# Designing a nanobody against a TatD family hydrolase

The target is a bacterial TatD family hydrolase, possibly a single domain of it: MERVLELADEYEQLYATIGWHPTEAGTYTDEVEAYLLEKLKHPKVVALGEIGLDYHWMTAPKEVQELVFRRQIQLSKDLNLPFVVHTRDALEDTYEIIK

The starting binder is a nanobody (VHH): QVQLVESGGGLVQAGGSLRLSCAASGNTRNIDFMGWYRQTPGSQRELVATIFIGGSLVAGNTNYVDSVKGRFTISGDNAKNTVYLQMSSLKPEDTAVYYCNLIRRSDYPNLYYSYWGQGTQVTVSS

The predicted pose of the binder on its target:
């Protein structure tokens, strides 16, 4: 996350996506969300992403991944940013959440 | 490495319609997003509409700012590397310079190349 923003700041033509990947959903806290909200306002951030569900690795329970995904969708709406979806072995649940 | 040429702006009466076009040339591989932004003097550039044309799943393939929903439609013609903004029921507050934007993937995760057109003026008279 920080490395991607550093590169976007160093190189005029580089832009970034910033998001909390579903394989890291178990580490998502209110403090992480506040940090994301700050970094997503960066002028070189073009989308919230990748966010979504990963049922292949299942590094966090499905319910936790779904909560984090929904929280980040709300950030996208609040900031008027598009979001890019990561989905693996979770396509049906992913569609139900984003429709 | 990518060049964007907007067209279709101009002066129109309130309630009227305009269609903006943006043609992309150069390295147009791996495009994830194209879109339209607008800016008035003294303000920051505002998102108007985006369209996702990449291979990844997204929530719908289009997104609009609330103030234009139902009035503006973004569409793409991938064969021509062109994106359009159909603007209907135009209001004086839609007056702005409209910029085309193209976002293509780099070789690094979560890093993108962003390209902007020169802008086209849309003026809506009351």
């Amino acid at each position: 996350m920080e490395r991607v923003l550093e590169l976007a700041d160093e190189y005029e033509q580089l832009y970034a996506t910033i998001g909390w990947h579903p394989t890291e959903a178990g580490t998502y806290t209110d403090e992480v969300e506040a940090y994301l909200l700050e970094k997503l306002k960066h002028p070189k951030v073009v989308a919230l992403g990748e966010i979504g569900l990963d049922y292949h690795w299942m590094t966090a329970p499905k319910e936790v991944q779904e909560l984090v995904f929904r929280r980040q969708i709300q950030l996208s709406k609040d900031l008027n940013l598009p979001f890019v979806v990561h989905t693996r072995d979770a396509l049906e649940d992913t569609y139900e959440i984003i429709k | 490495q990518v060049q964007l040429v907007e067209s279709g702006g101009g002066l129109v009466q309130a309630g009227g319609s305009l269609r903006l076009s943006c043609a992309a040339s150069g390295n147009t591989r791996n495009i994830d997003f194209m879109g339209w932004y607008r800016q008035t003097p003294g303000s920051q550039r505002e998102l108007v509409a985006t369209i996702f044309i990449g291979g990844s799943l997204v929530a719908g393939n289009t997104n609009y700012v609330d103030s234009v929903k139902g009035r503006f439609t973004i569409s793409g013609d991938n064969a021509k590397n062109t994106v359009y903004l159909q603007m209907s029921s135009l209001k004086p507050e839609d007056t702005a310079v409209y910029y085309c934007n193209l976002i293509r993937r780099s070789d690094y995760p979560n890093l993108y190349y962003s390209y902007w057109g020169q802008g086209t003026q849309v003026t809506v008279s009351s």

The site includes target helix residues V4 and L7, a strand running from Y15 to T17, and loops bearing V46, A47, P82 and V84. The binder's CDR3 pairs with the strand through backbone hydrogen bonds and leans on the helix, while its CDR1 meets the loops. Numbering is sequential along each chain and follows no antibody scheme. All structures and binding effects here are computed, and none is measured. Each mutant is compared with the working design, the best one so far.

## 1. D32->A

Binder D32, in CDR1, has no lasting contact with the target. Assuming the binder acquires D32->A, the complex is predicted to be more stable, and this mutant becomes the working design. Alanine makes no lasting contact either, but binder L47 gains a backbone hydrogen bond to target N80 and touches L81, while binder N63 meets target F83. The benefit appears to be indirect.

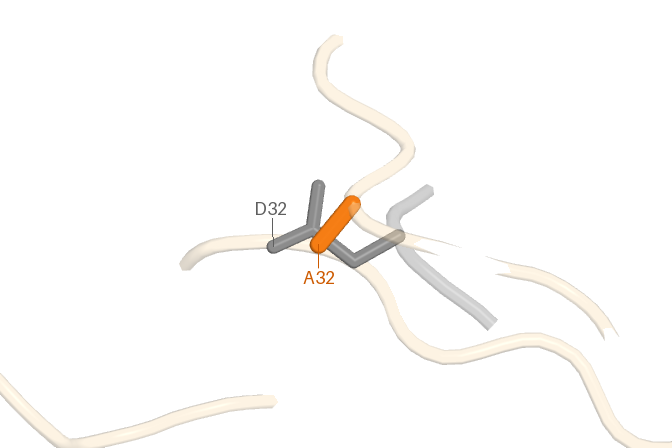
D32->A, with the old side chain gray and the new one orange; target residues, blue in other close-ups, are too distant to appear. The close-ups each come from a single predicted structure, whose polar contacts are dashed; the text counts only contacts that most of the models share.

## 2. L111->G

Binder L111, in CDR3, nestles among target V4, L7, L14 and A16. As a result of L111->G, much predicted affinity is lost. No reliable binding arrangement emerges, probably because glycine leaves the hydrophobic patch between helix and strand uncovered.

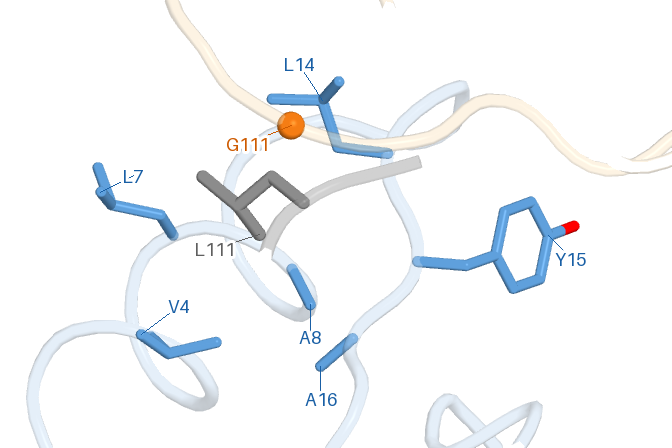
L111->G overlaid on the earlier pose, near target V4, L7, L14 and A16.

## 3. T50->S

Binder T50, in CDR2, rests against target P82. Modelled binding strength for T50->S seems lower than for the working design. The mutant's placement is uncertain, but serine lacks threonine's methyl group, which may be what fits against the proline ring.

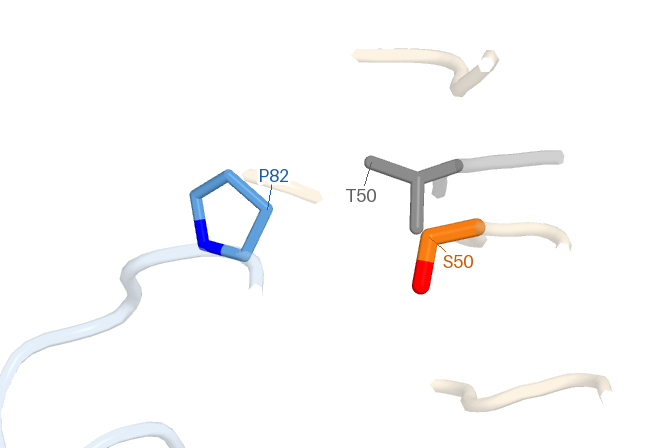
T50->S beside target P82.

## 4. F33->Q

Binder F33, in CDR1, lies against target A47, P82 and V84. Provided F33->Q is present, the binder's hold is expected to loosen greatly. The new contacts cannot be assigned with confidence. A polar amide is probably a poor partner for these nonpolar side chains.

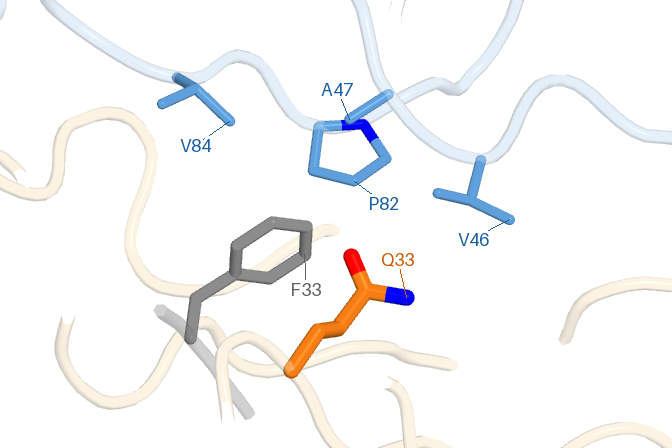
F33->Q near target A47, P82 and V84.

## 5. N110->L

Binder N110, in CDR3, touches target V4 and hydrogen-bonds to T17 through both backbone and side chain. It would seem that N110->L leaves predicted affinity about where it was, so the working design is unchanged. Leucine keeps the V4 contact and the backbone bond, suggesting that the side-chain bond is dispensable.

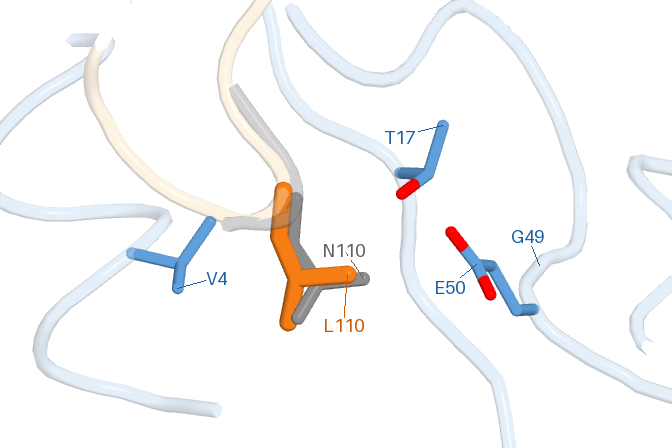
N110->L near target V4 and T17.

## 6. F33->H + N110->V

Binder F33 covers target A47, P82 and V84, while binder N110 meets target V4 and T17. Here is the prediction for the pair: binding is down. No dependable pose results, and neither substitution is tested alone. Histidine may be too polar for its patch, or branched valine may crowd the strand pairing.

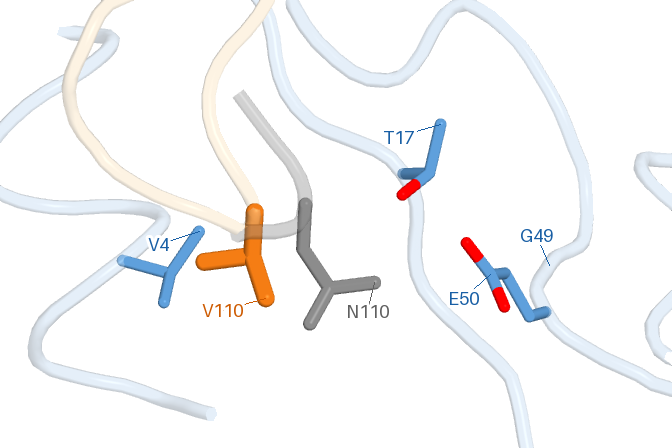
The N110->V substitution near target V4 and T17.

## 7. I103->W

Binder I103, in CDR3, sits against target V46. With I103->W in place, the complex is predicted to be less stable. Its geometry is unresolved, though the bulky indole plausibly needs more room than this spot offers.

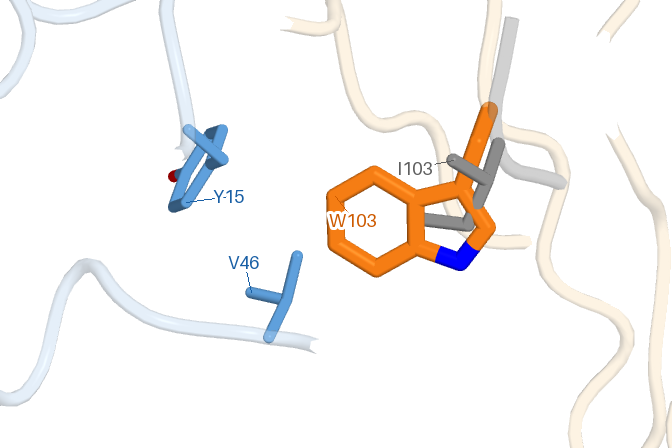
I103->W near target Y15 and V46.

## 8. P109->V + L111->D

In the binder's CDR3, P109 only grazes target V4, whereas L111 contacts target V4, L7, L14 and A16. As a result of these substitutions, computed affinity falls steeply, and the binder cannot be placed reliably. A carboxylate in a hydrophobic patch is the likelier cause, given the glycine result at 111, but losing the stiff proline could also matter.

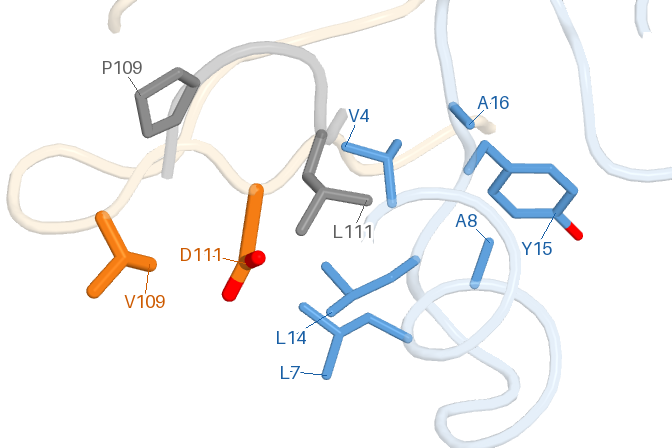
P109->V + L111->D overlaid on the earlier pose, near target V4, L7, L14 and A16.

## 9. N110->G

This substitution removes the binder side chain that touches target V4 and hydrogen-bonds to T17. Modelled binding strength for N110->G seems higher than for the working design, and it is carried forward with D32->A. Only the backbone bond to T17 remains at this position, but binder A59 now reaches target Y95 and binder Y108 reaches target L7. Glycine's backbone freedom may let the binder settle more closely.

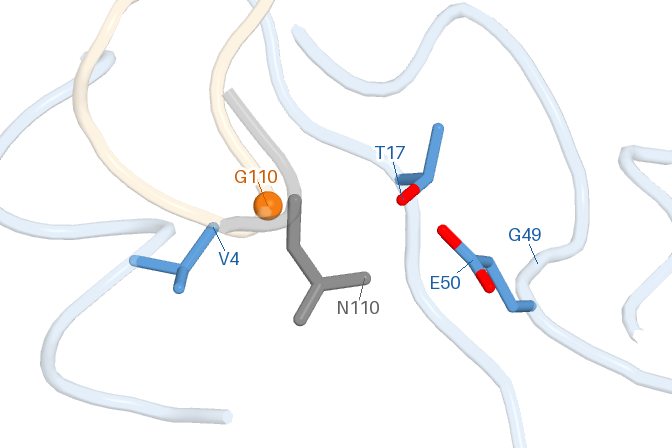
N110->G near target V4 and T17.

## 10. Y112->F

Binder Y112, in CDR3, pairs its backbone with that of target Y15 and leans on T17. Provided Y112->F is present, the binder's grip is expected to stay about the same, so tyrosine is kept. Phenylalanine preserves these contacts, which suggests that the hydroxyl adds little.

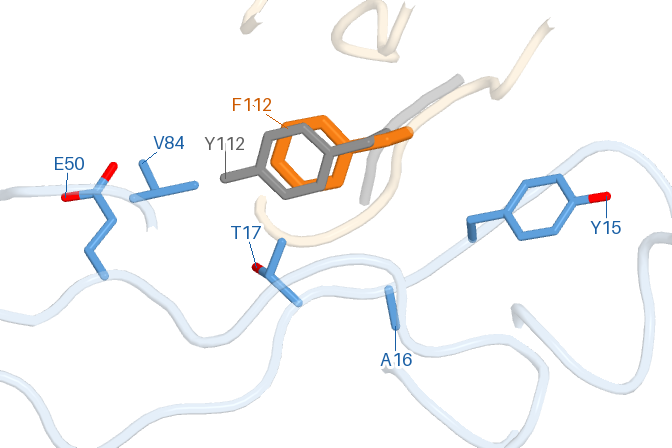
Y112->F near target Y15, A16 and T17.

## 11. Y112->D

The same binder tyrosine, alongside target Y15 and T17, now becomes aspartate. It would seem that Y112->D leaves predicted affinity far lower. No trustworthy pose remains. Aspartate could in principle make the same backbone bond, so the lost ring or the added charge is probably responsible.

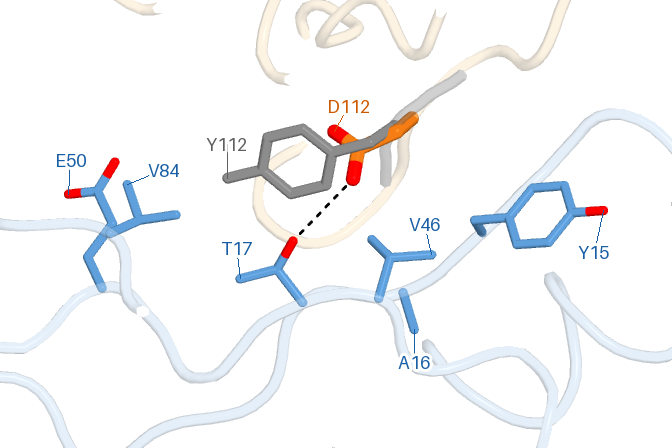
Y112->D near target Y15, T17 and E50.

## 12. Y108->R

Binder Y108, in CDR3, rests on target L7. Here is the call for Y108->R: predicted binding is roughly flat, and the substitution is not adopted. Arginine lies near the similarly charged target R3, and binder L111 loses a contact with target A8. These changes look unfavorable and do not explain the tolerance.

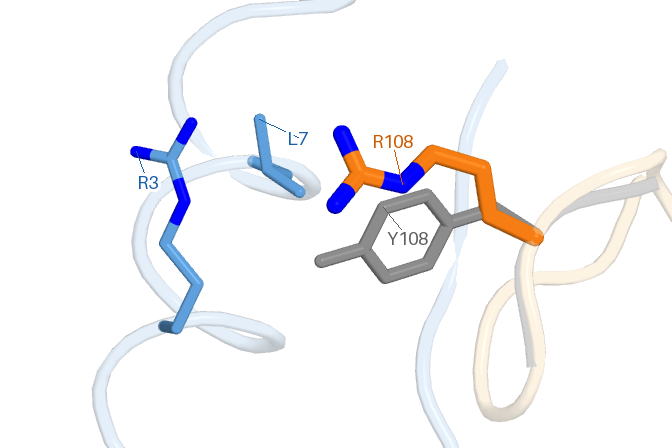
Y108->R near target R3 and L7.

## 13. F33->Y

This substitution adds a hydroxyl to the binder ring facing target A47, P82 and V84. Assuming the binder acquires F33->Y, the modelled complex is less stable. Tyrosine keeps P82 and V84 but loses A47, and a new salt bridge from binder R105 to target E50 does not compensate. As with glutamine, polarity seems unwelcome here.

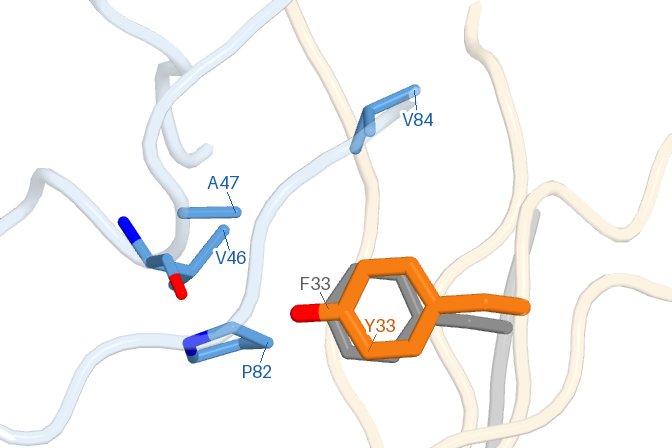
F33->Y near target A47, P82 and V84.

## 14. F33->L + F52->Y

Binder F33 contacts target A47, P82 and V84, and binder F52, in CDR2, also touches V84. As a result of F33->L + F52->Y, a great deal of predicted affinity is gained, and both join the working design.

Binder L33 retains only target P82, while binder Y52 hydrogen-bonds to the backbone of target F83 and lies against V85. Binder V58 gains contact with target V85 and I98, and binder N61 with I98, although binder A59 leaves target Y95. The smaller, still nonpolar leucine may allow a shift that the tyrosine hydroxyl secures, but the contributions cannot be separated.

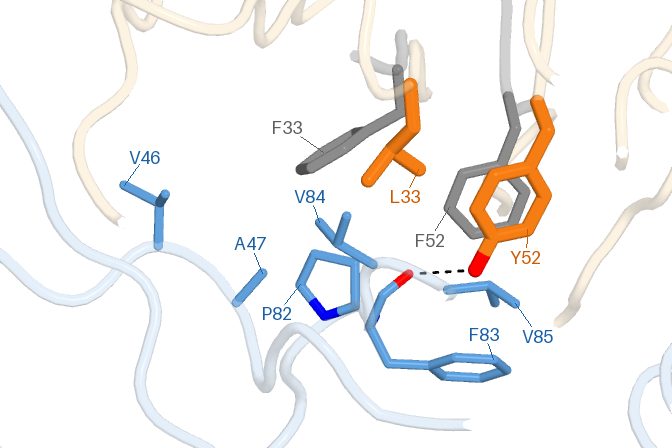
F33->L + F52->Y near target P82, F83, V84 and V85.

## 15. Y108->N

Binder Y108 still rests on target L7. Computed binding strength for Y108->N seems lower than for the working design. Asparagine makes no lasting contact, and across the interface binder Y52 loses its bond to target F83, binder L57 leaves target T87, and binder V58 leaves target V85. Since arginine is tolerated in an earlier design, reach may matter more here than aromaticity.

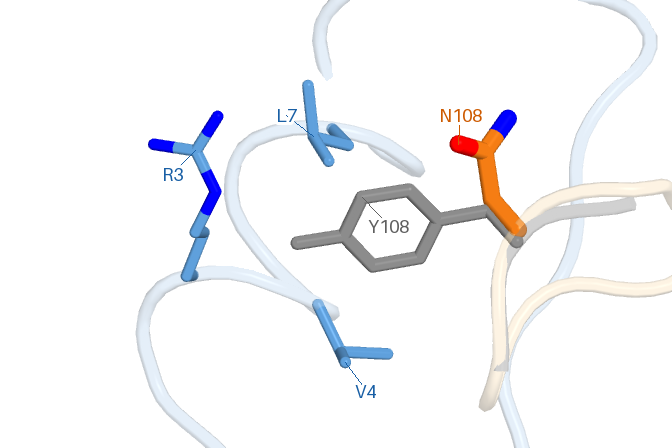
Y108->N near target R3, V4 and L7.

## 16. Y52->M

Binder Y52 bonds to the backbone of target F83 and touches V85. Provided Y52->M is present, the binder's hold is predicted to loosen. Methionine keeps the V85 contact but loses the hydrogen bond. Binder V58 also leaves target V85 and I98, and binder N61 leaves I98, suggesting that tyrosine helps position this whole stretch.

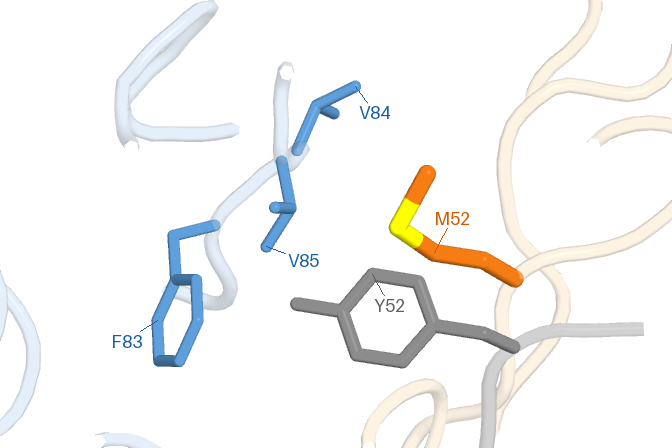
Y52->M near target F83, V84 and V85.

## 17. S114->R

Binder S114, in CDR3, touches target Y15. It would seem that S114->R leaves modelled affinity lower. Arginine keeps Y15 and also reaches target V46, so the contacts do not explain the decline. Confining a long, charged side chain there may cost more than it returns.

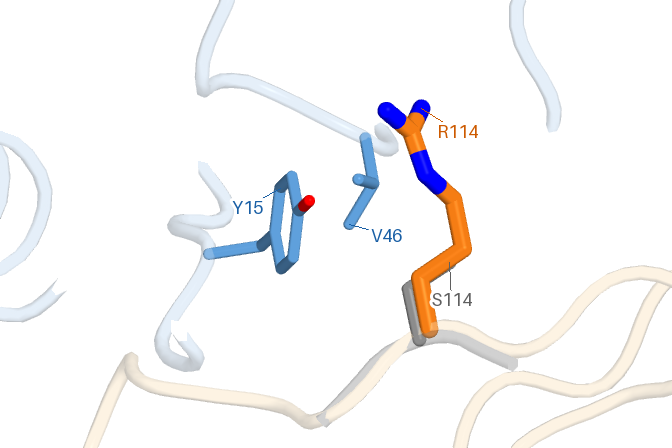
S114->R near target Y15 and V46.

## What this target wants from a binder

The best design is mutant 14, which carries D32->A + F33->L + F52->Y + N110->G. It has a confidently modelled interface and is predicted to bind far better than the starting nanobody.

Its sequence is: QVQLVESGGGLVQAGGSLRLSCAASGNTRNIALMGWYRQTPGSQRELVATIYIGGSLVAGNTNYVDSVKGRFTISGDNAKNTVYLQMSSLKPEDTAVYYCNLIRRSDYPGLYYSYWGQGTQVTVSS

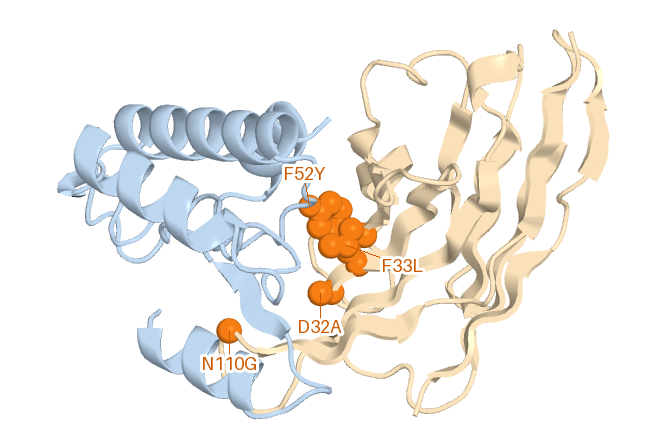
The final complex, with the target pale blue, the binder pale orange and the side chains that differ from the start as orange spheres.

Along the target's helix and strand, the predictions favor a CDR3 whose backbone pairs with Y15 and T17. Binder position 111 calls for a hydrophobic side chain such as leucine, which in the best design covers target V4, L7, A8 and A16. Around it, the binder fares best with glycine at 110, an aromatic ring at 112 and a long side chain at 108.

Along the target loop from P82 to V85, the predictions favor a nonpolar residue at binder position 33, threonine over serine at 50, and alanine over aspartate at 32. The best combination tried joins leucine at 33 with tyrosine at 52, which offers both packing and a hydrogen bond to the target backbone.

The predictions argue against polar groups at binder position 33, stripping the side chain from 111, and aspartate at 112 or, probably, 111. They also discourage tryptophan at 103 and arginine at 114, so a larger side chain or an added contact is no guarantee of better predicted binding.